# Fitting an antibody Fv to a loop and helix of a bacterial cytotoxin

An aspartate, flanked by a methionine and a glutamate, marks the loop where this antibody Fv meets its target, a bacterial cytotoxin. Beside the loop lies a helix bearing aromatic and aliphatic side chains.

Target sequence: MHPSLKRKVKASLKMILSDIYSGKALMDEFSGLRSFRVSSFRIIYIIKEPEHIELVALGPREHIYKETFRILQKGEGRSSGEREQAG

Starting Fv: VH: EVQLVESGGGLVQPGGSLRLSCAASGFSINEAAMHWVRQAPGKGLEWVASISALTGYPSYADSVKGRFTISADTSKNTAYLQMNSLRAEDTAVYYCARRNSSRPSDEYGGSGLAYWGQGTLVTVSS VL: DIQMTQSPSSLSASVGDRVTITCRASQSIGNYLAWYQQKPGKAPKLLIYSASNLQSGVPSRFSGSRSGTDFTLTISSLQPEDFATYYCQQDKDDNGPLTFGQGTKVEIK

All structures and binding effects here are model predictions, and experiments might show something different. Heavy- and light-chain residues carry the prefixes H: and L:, target residues carry none, and numbering is sequential along each chain.

At the start, H:A33 hydrogen-bonds through its backbone to that aspartate, D28, and H:R99 lies against it. CDR-H2 follows the loop from E29 to L33 and reaches F69 and L72 on the helix, while H:D106 forms a salt bridge with R42. Each mutant is made from the working design, the best so far, and replaces it only if it is predicted to do better.

## 1. H:G56A

H:G56A is predicted to be harmless, with no advantage over the working design. The CDR-H2 glycine only grazes R83, and alanine makes no lasting contact with the target. The position seems to have room for a methyl group but little use for one, so glycine stays.

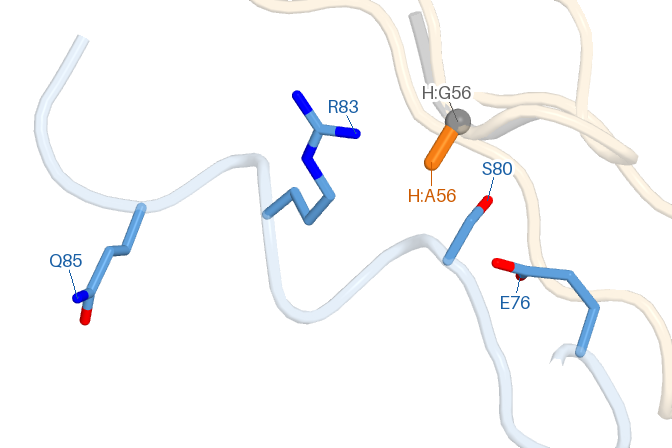
H:G56A near E76, S80, R83 and Q85, with the old side chain in gray, the new one in orange and target residues in blue. Throughout, dashed lines are the polar contacts of just the one model drawn; the text counts only contacts that most of the models share.

## 2. H:S52N/H:L54F/L:D94E

H:S52N/H:L54F/L:D94E is expected to reduce affinity sharply, and the mutant cannot be placed reliably on the target. In the working design, H:S52 hydrogen-bonds to the E29 backbone, and H:L54 nestles among E29, F30, F69 and L72. L:D94, in CDR-L3, has no stable contact. Enlarging two closely fitted CDR-H2 residues may crowd the interface, but the three effects cannot be separated.

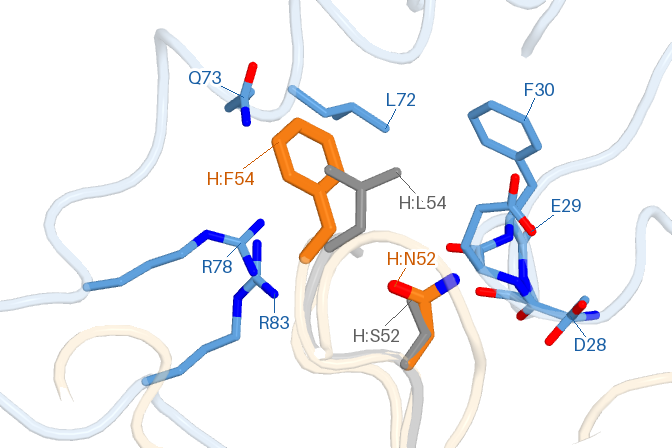
H:L54F and H:S52N laid onto the earlier pose, near D28 to S31, L72 and Q73.

## 3. H:A53W/H:L54D/H:S105N

H:A53W/H:L54D/H:S105N is predicted to be very harmful, leaving no dependable binding pose. Aspartate replaces a leucine that sits among nonpolar rings and next to acidic E29, a poor setting for a negative charge. Tryptophan adds bulk at H:A53, which has no regular target partner, and asparagine replaces the CDR-H3 serine resting on Y65. Any of these could contribute.

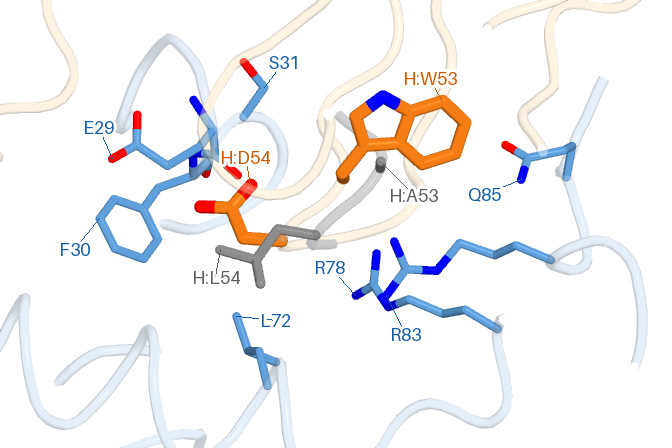
H:L54D and H:A53W laid onto the earlier pose, near E29, F30, L72 and R78.

## 4. H:L54M

On its own, H:L54M is expected to reduce affinity greatly. The leucine links the target's loop, at E29 and F30, to its helix, at F69 and L72. With methionine, no convincing complex forms. Methionine is also hydrophobic but is unbranched and more flexible, which suggests that this patch needs leucine's shape as well as its nonpolar character.

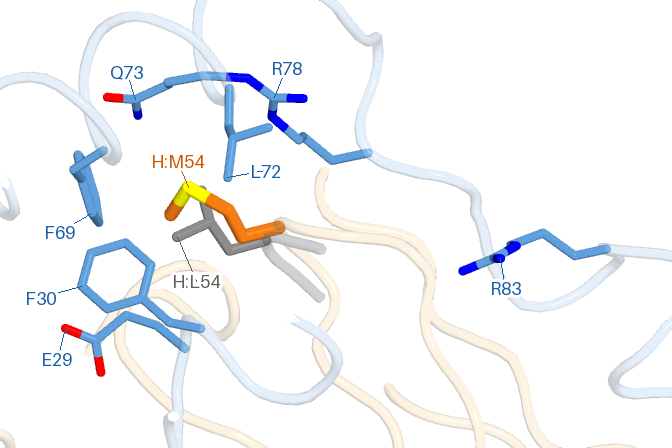
H:L54M with E29, F30, F69, L72 and Q73.

## 5. H:S52H

A large loss of affinity is expected from H:S52H. Serine sits against E29 and hydrogen-bonds to its backbone, whereas the histidine mutant has no well-defined pose. A residue this close to the target's main chain probably has too little space for an imidazole ring.

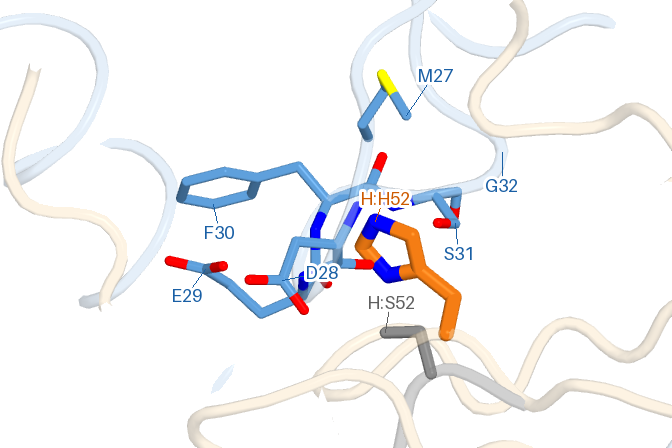
H:S52H laid onto the earlier pose, beside the stretch from M27 to G32.

## 6. H:A53L

H:A53L is predicted to be severely harmful, and the Fv's placement becomes uncertain. The alanine holds no persistent target contact, so lost contacts do not explain this. A larger side chain may disturb CDR-H2 between H:S52 and H:L54, which would also fit the tryptophan in mutant 3.

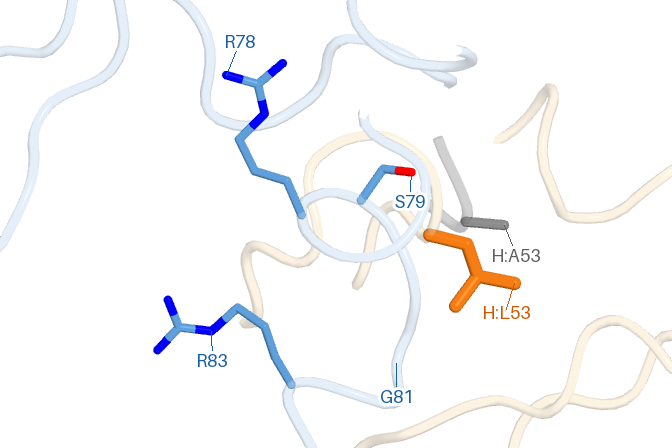
H:A53L near R78, S79, G81 and R83.

## 7. H:R99I

Affinity is expected to fall steeply with H:R99I. The arginine, at the base of CDR-H3, lies against D28, and the isoleucine mutant finds no reliable pose. Although no salt bridge is modelled there, a long, positive side chain plausibly suits this acidic spot better than a short, branched hydrocarbon.

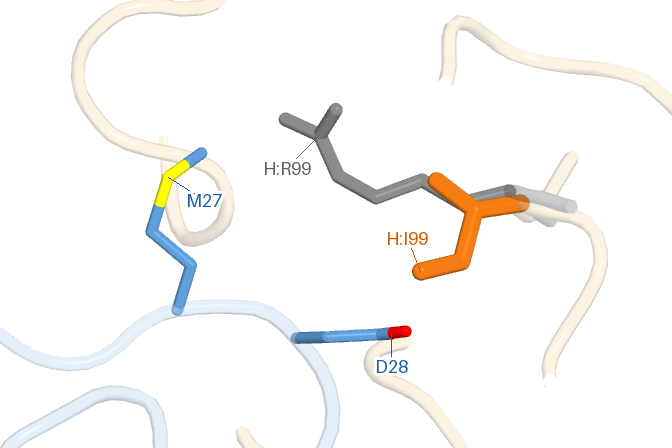
H:R99I laid onto the earlier pose, next to M27 and D28.

## 8. H:G56S

H:G56S is predicted to be harmless but brings no gain. Serine gives up glycine's faint touch on R83 and finds no partner. Elsewhere, H:E31 settles against F69 and H:D106 forms a salt bridge with R61, without a net benefit. Both small replacements at this position are tolerated, and the working design keeps glycine.

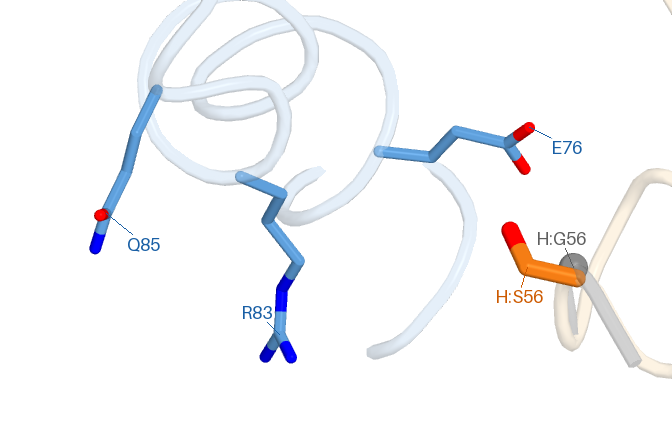
H:G56S near E76, R83 and Q85.

## 9. H:R99M

H:R99M is expected to reduce affinity, though less drastically than isoleucine at this position. Methionine fails to hold the contact with D28, and the Fv shifts on the target. It has much of arginine's length but no charge, so the two results together suggest that the guanidinium group matters beside D28.

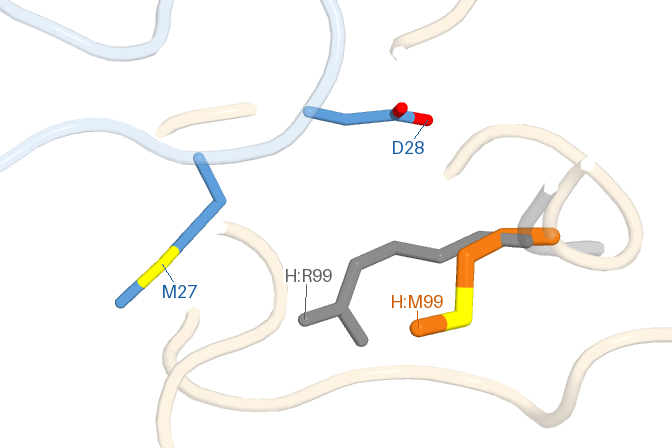
H:R99M with M27 and D28.

## 10. H:S52A

The prediction for H:S52A is that it is harmless, leaving affinity about level. Alanine still rests on E29 but cannot hydrogen-bond to its backbone. The pose moves, and H:D106 pairs with R61. Set beside histidine, this suggests that small size matters more here than the hydroxyl. With no gain, serine remains.

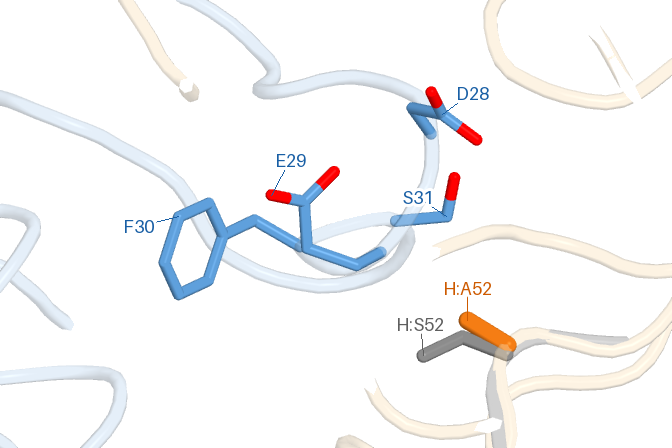
H:S52A with D28, E29, F30 and S31.

## 11. H:T55W/H:Y108W

H:T55W/H:Y108W is predicted to be highly harmful, with no trustworthy pose. H:T55 fits against F30 and L33 while hydrogen-bonding to the S31 backbone, and H:Y108 in CDR-H3 leans on M27. Tryptophan is unlikely to reproduce threonine's compact, partly polar fit, though neither change is tested alone.

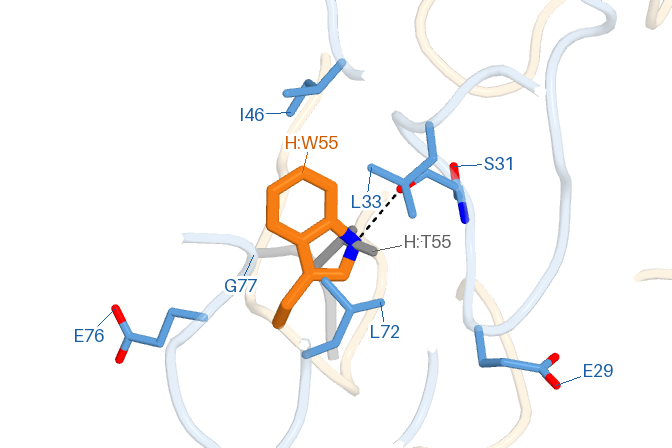
H:T55W near E29, S31, L33, I46 and L72.

## 12. H:E31Y/H:A53W

H:E31Y/H:A53W is expected to reduce affinity heavily, and the complex is poorly defined. The CDR-H1 glutamate only skims E29 and F69, so little direct contact is at stake. Since leucine alone at H:A53 is damaging, the tryptophan is a reasonable suspect, and the tyrosine's own effect remains unknown.

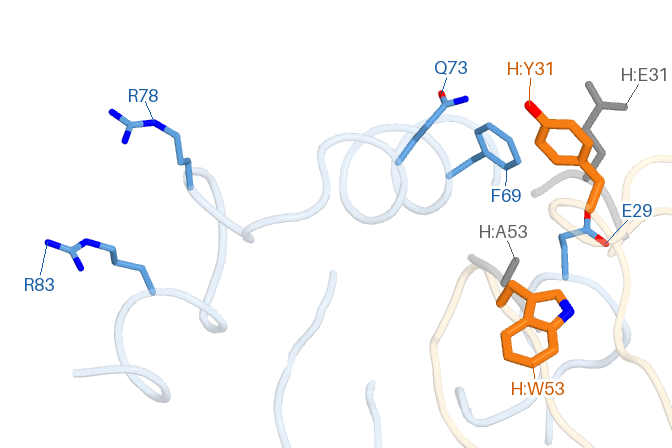
H:E31Y and H:A53W near E29, F69, Q73, R78 and R83.

## 13. H:Y108E

H:Y108E is predicted to be helpful and becomes the working design. Tyrosine's contact with M27 disappears, and glutamate makes no steady one of its own. Instead the Fv shifts: L:Y32 takes over against M27, L:D94 hydrogen-bonds to S31, and H:N30 loses its packing on F69. The benefit appears indirect, perhaps because removing the ring lets the light chain approach the loop.

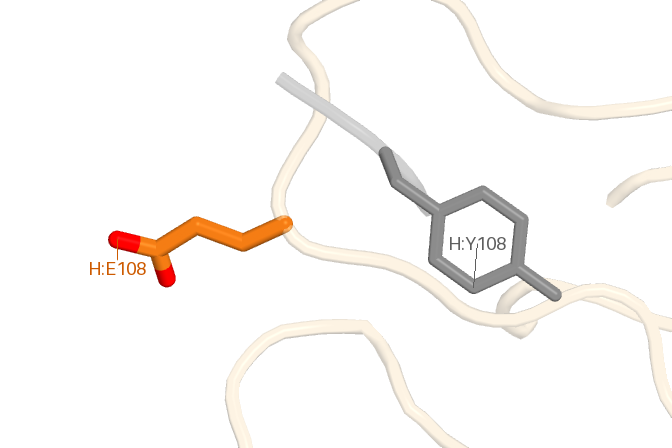
H:Y108E with the earlier binder laid onto the new pose, and no target residue close enough to draw.

## 14. H:S105K/L:D94Y

H:S105K/L:D94Y is expected to reduce affinity and is set aside. H:S105 has no stable partner in the current pose, whereas lysine forms salt bridges with D28 and E29 and lies against E29 and F30. H:Y57 also gains contact with S31, and H:D106 with R61.

L:D94, despite its like charge near D28, packs against M27 and hydrogen-bonds to S31 and the D28 backbone. Tyrosine trades all of this for contact with A25, and H:L54 loses touch with Q73. These losses may outweigh the new salt bridges, but neither change is isolated.

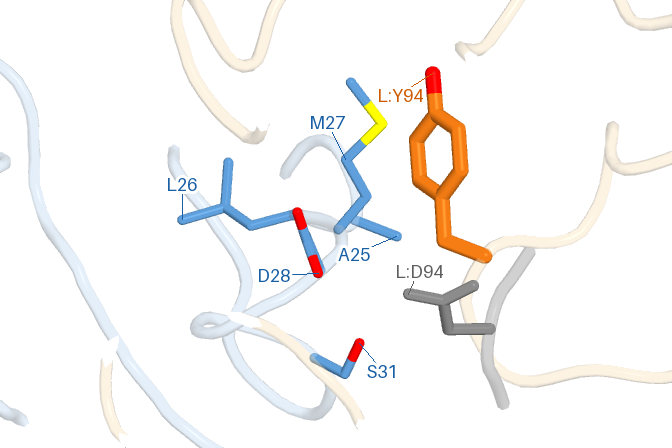
L:D94Y with A25, L26, M27, D28 and S31.

## 15. H:N30L/H:E107Y/H:L113F

H:N30L/H:E107Y/H:L113F is expected to enhance affinity, and all three changes carry forward. Leucine in CDR-H1 brushes E29, F69 and Q73 as lightly as asparagine does. Neither CDR-H3 position has a steady target contact before or after. Nearby, however, H:D106 gains a salt bridge with R61 and H:E108 gains one with K24. CDR-H3 may be rearranging, or may benefit from shedding a negative charge near an acidic loop, but no single change can be credited.

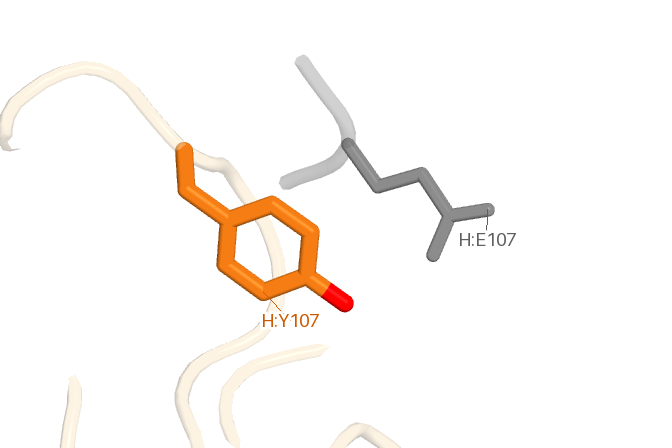
H:E107Y with the earlier binder laid onto the new pose, and no target residue within drawing range.

## 16. H:Y57F/H:P104Y

H:Y57F/H:P104Y is predicted to be harmless overall, but no better, and is not kept. Phenylalanine retains the tyrosine's contact with G32 and adds I46. In CDR-H3, tyrosine reaches L26, F30 and Y65, where proline has no lasting contact. Meanwhile the salt bridge between H:E108 and K24 is lost, which may offset the added nonpolar packing.

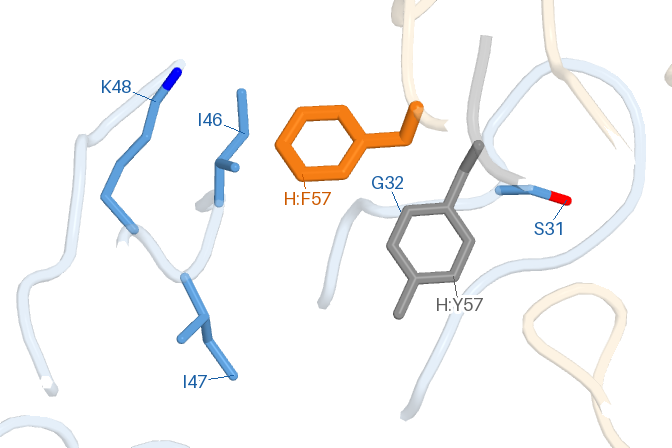
H:Y57F with S31, G32, I46, I47 and K48.

## 17. H:E108Q/L:N95G

An enhancement of affinity is expected from H:E108Q/L:N95G, which becomes the working design. Glutamine lies against K24 in place of glutamate's salt bridge. In CDR-L3, glycine gives up asparagine's hydrogen bond to the G32 backbone and only just reaches S31. These weaker local contacts do not explain the gain. Less negative charge or a more flexible CDR-L3 might let the loops seat better, though the two changes are only tested together.

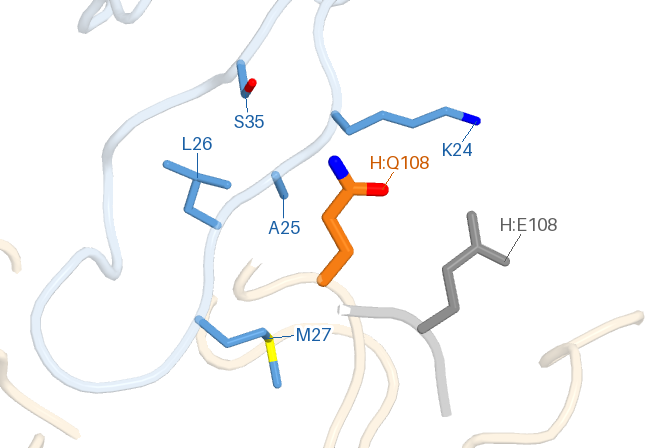
H:E108Q with the earlier binder laid onto the new pose, near K24 to M27 and S35.

## The final design and what the target wants

Mutant 17 is the best overall. It differs from the start by H:N30L/H:E107Y/H:Y108Q/H:L113F/L:N95G, is predicted to bind far better, and has a confidently modelled interface.

Final Fv: VH: EVQLVESGGGLVQPGGSLRLSCAASGFSILEAAMHWVRQAPGKGLEWVASISALTGYPSYADSVKGRFTISADTSKNTAYLQMNSLRAEDTAVYYCARRNSSRPSDYQGGSGFAYWGQGTLVTVSS VL: DIQMTQSPSSLSASVGDRVTITCRASQSIGNYLAWYQQKPGKAPKLLIYSASNLQSGVPSRFSGSRSGTDFTLTISSLQPEDFATYYCQQDKDDGGPLTFGQGTKVEIK

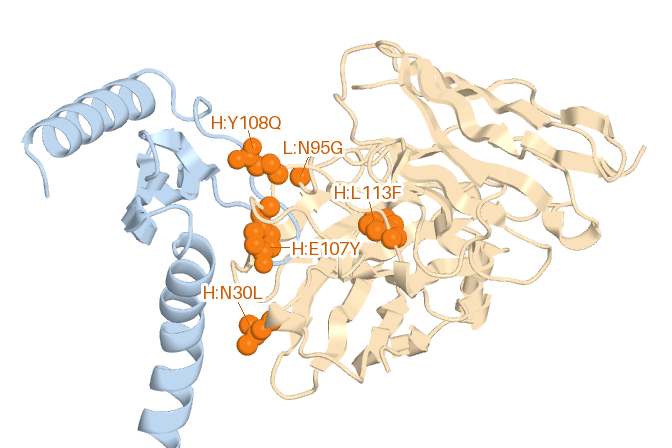
The whole final complex, with the target pale blue, the binder pale orange and side chains that differ from the start as orange spheres.

The predictions favor a binder that surrounds D28 and E29 with positive charge and hydrogen bonds. H:A33 offers its backbone to D28, H:R99 lies against it, and H:R103 now forms salt bridges with both acids. L:D94 hydrogen-bonds to the D28 backbone and rests on M27.

The nonpolar surface between loop and helix is best served by leucine at H:L54, against F30, F69 and L72, with H:L30 also on F69. H:T55 and H:Y57 cover the stretch from F30 to L33. H:Y107, without a steady contact when introduced, now packs against L26, E29, F30 and Y65 and hydrogen-bonds to E29 and, backbone to backbone, to M27. An aromatic ring with a polar tip suits that mixed surface, although its individual contribution is untested. Beside it, H:D106 hydrogen-bonds through its backbone to Y65, and at H:Q108, next to K24, polar side chains fare better than the original tyrosine.

The predictions argue against bulk at H:S52 and H:A53, against replacing H:L54 even with methionine, and against hydrophobic substitutes for H:R99. They favor keeping the close fit of CDR-H2 and seeking gains around CDR-H3, judging each change by the whole interface, since added contacts do not always bring a predicted benefit.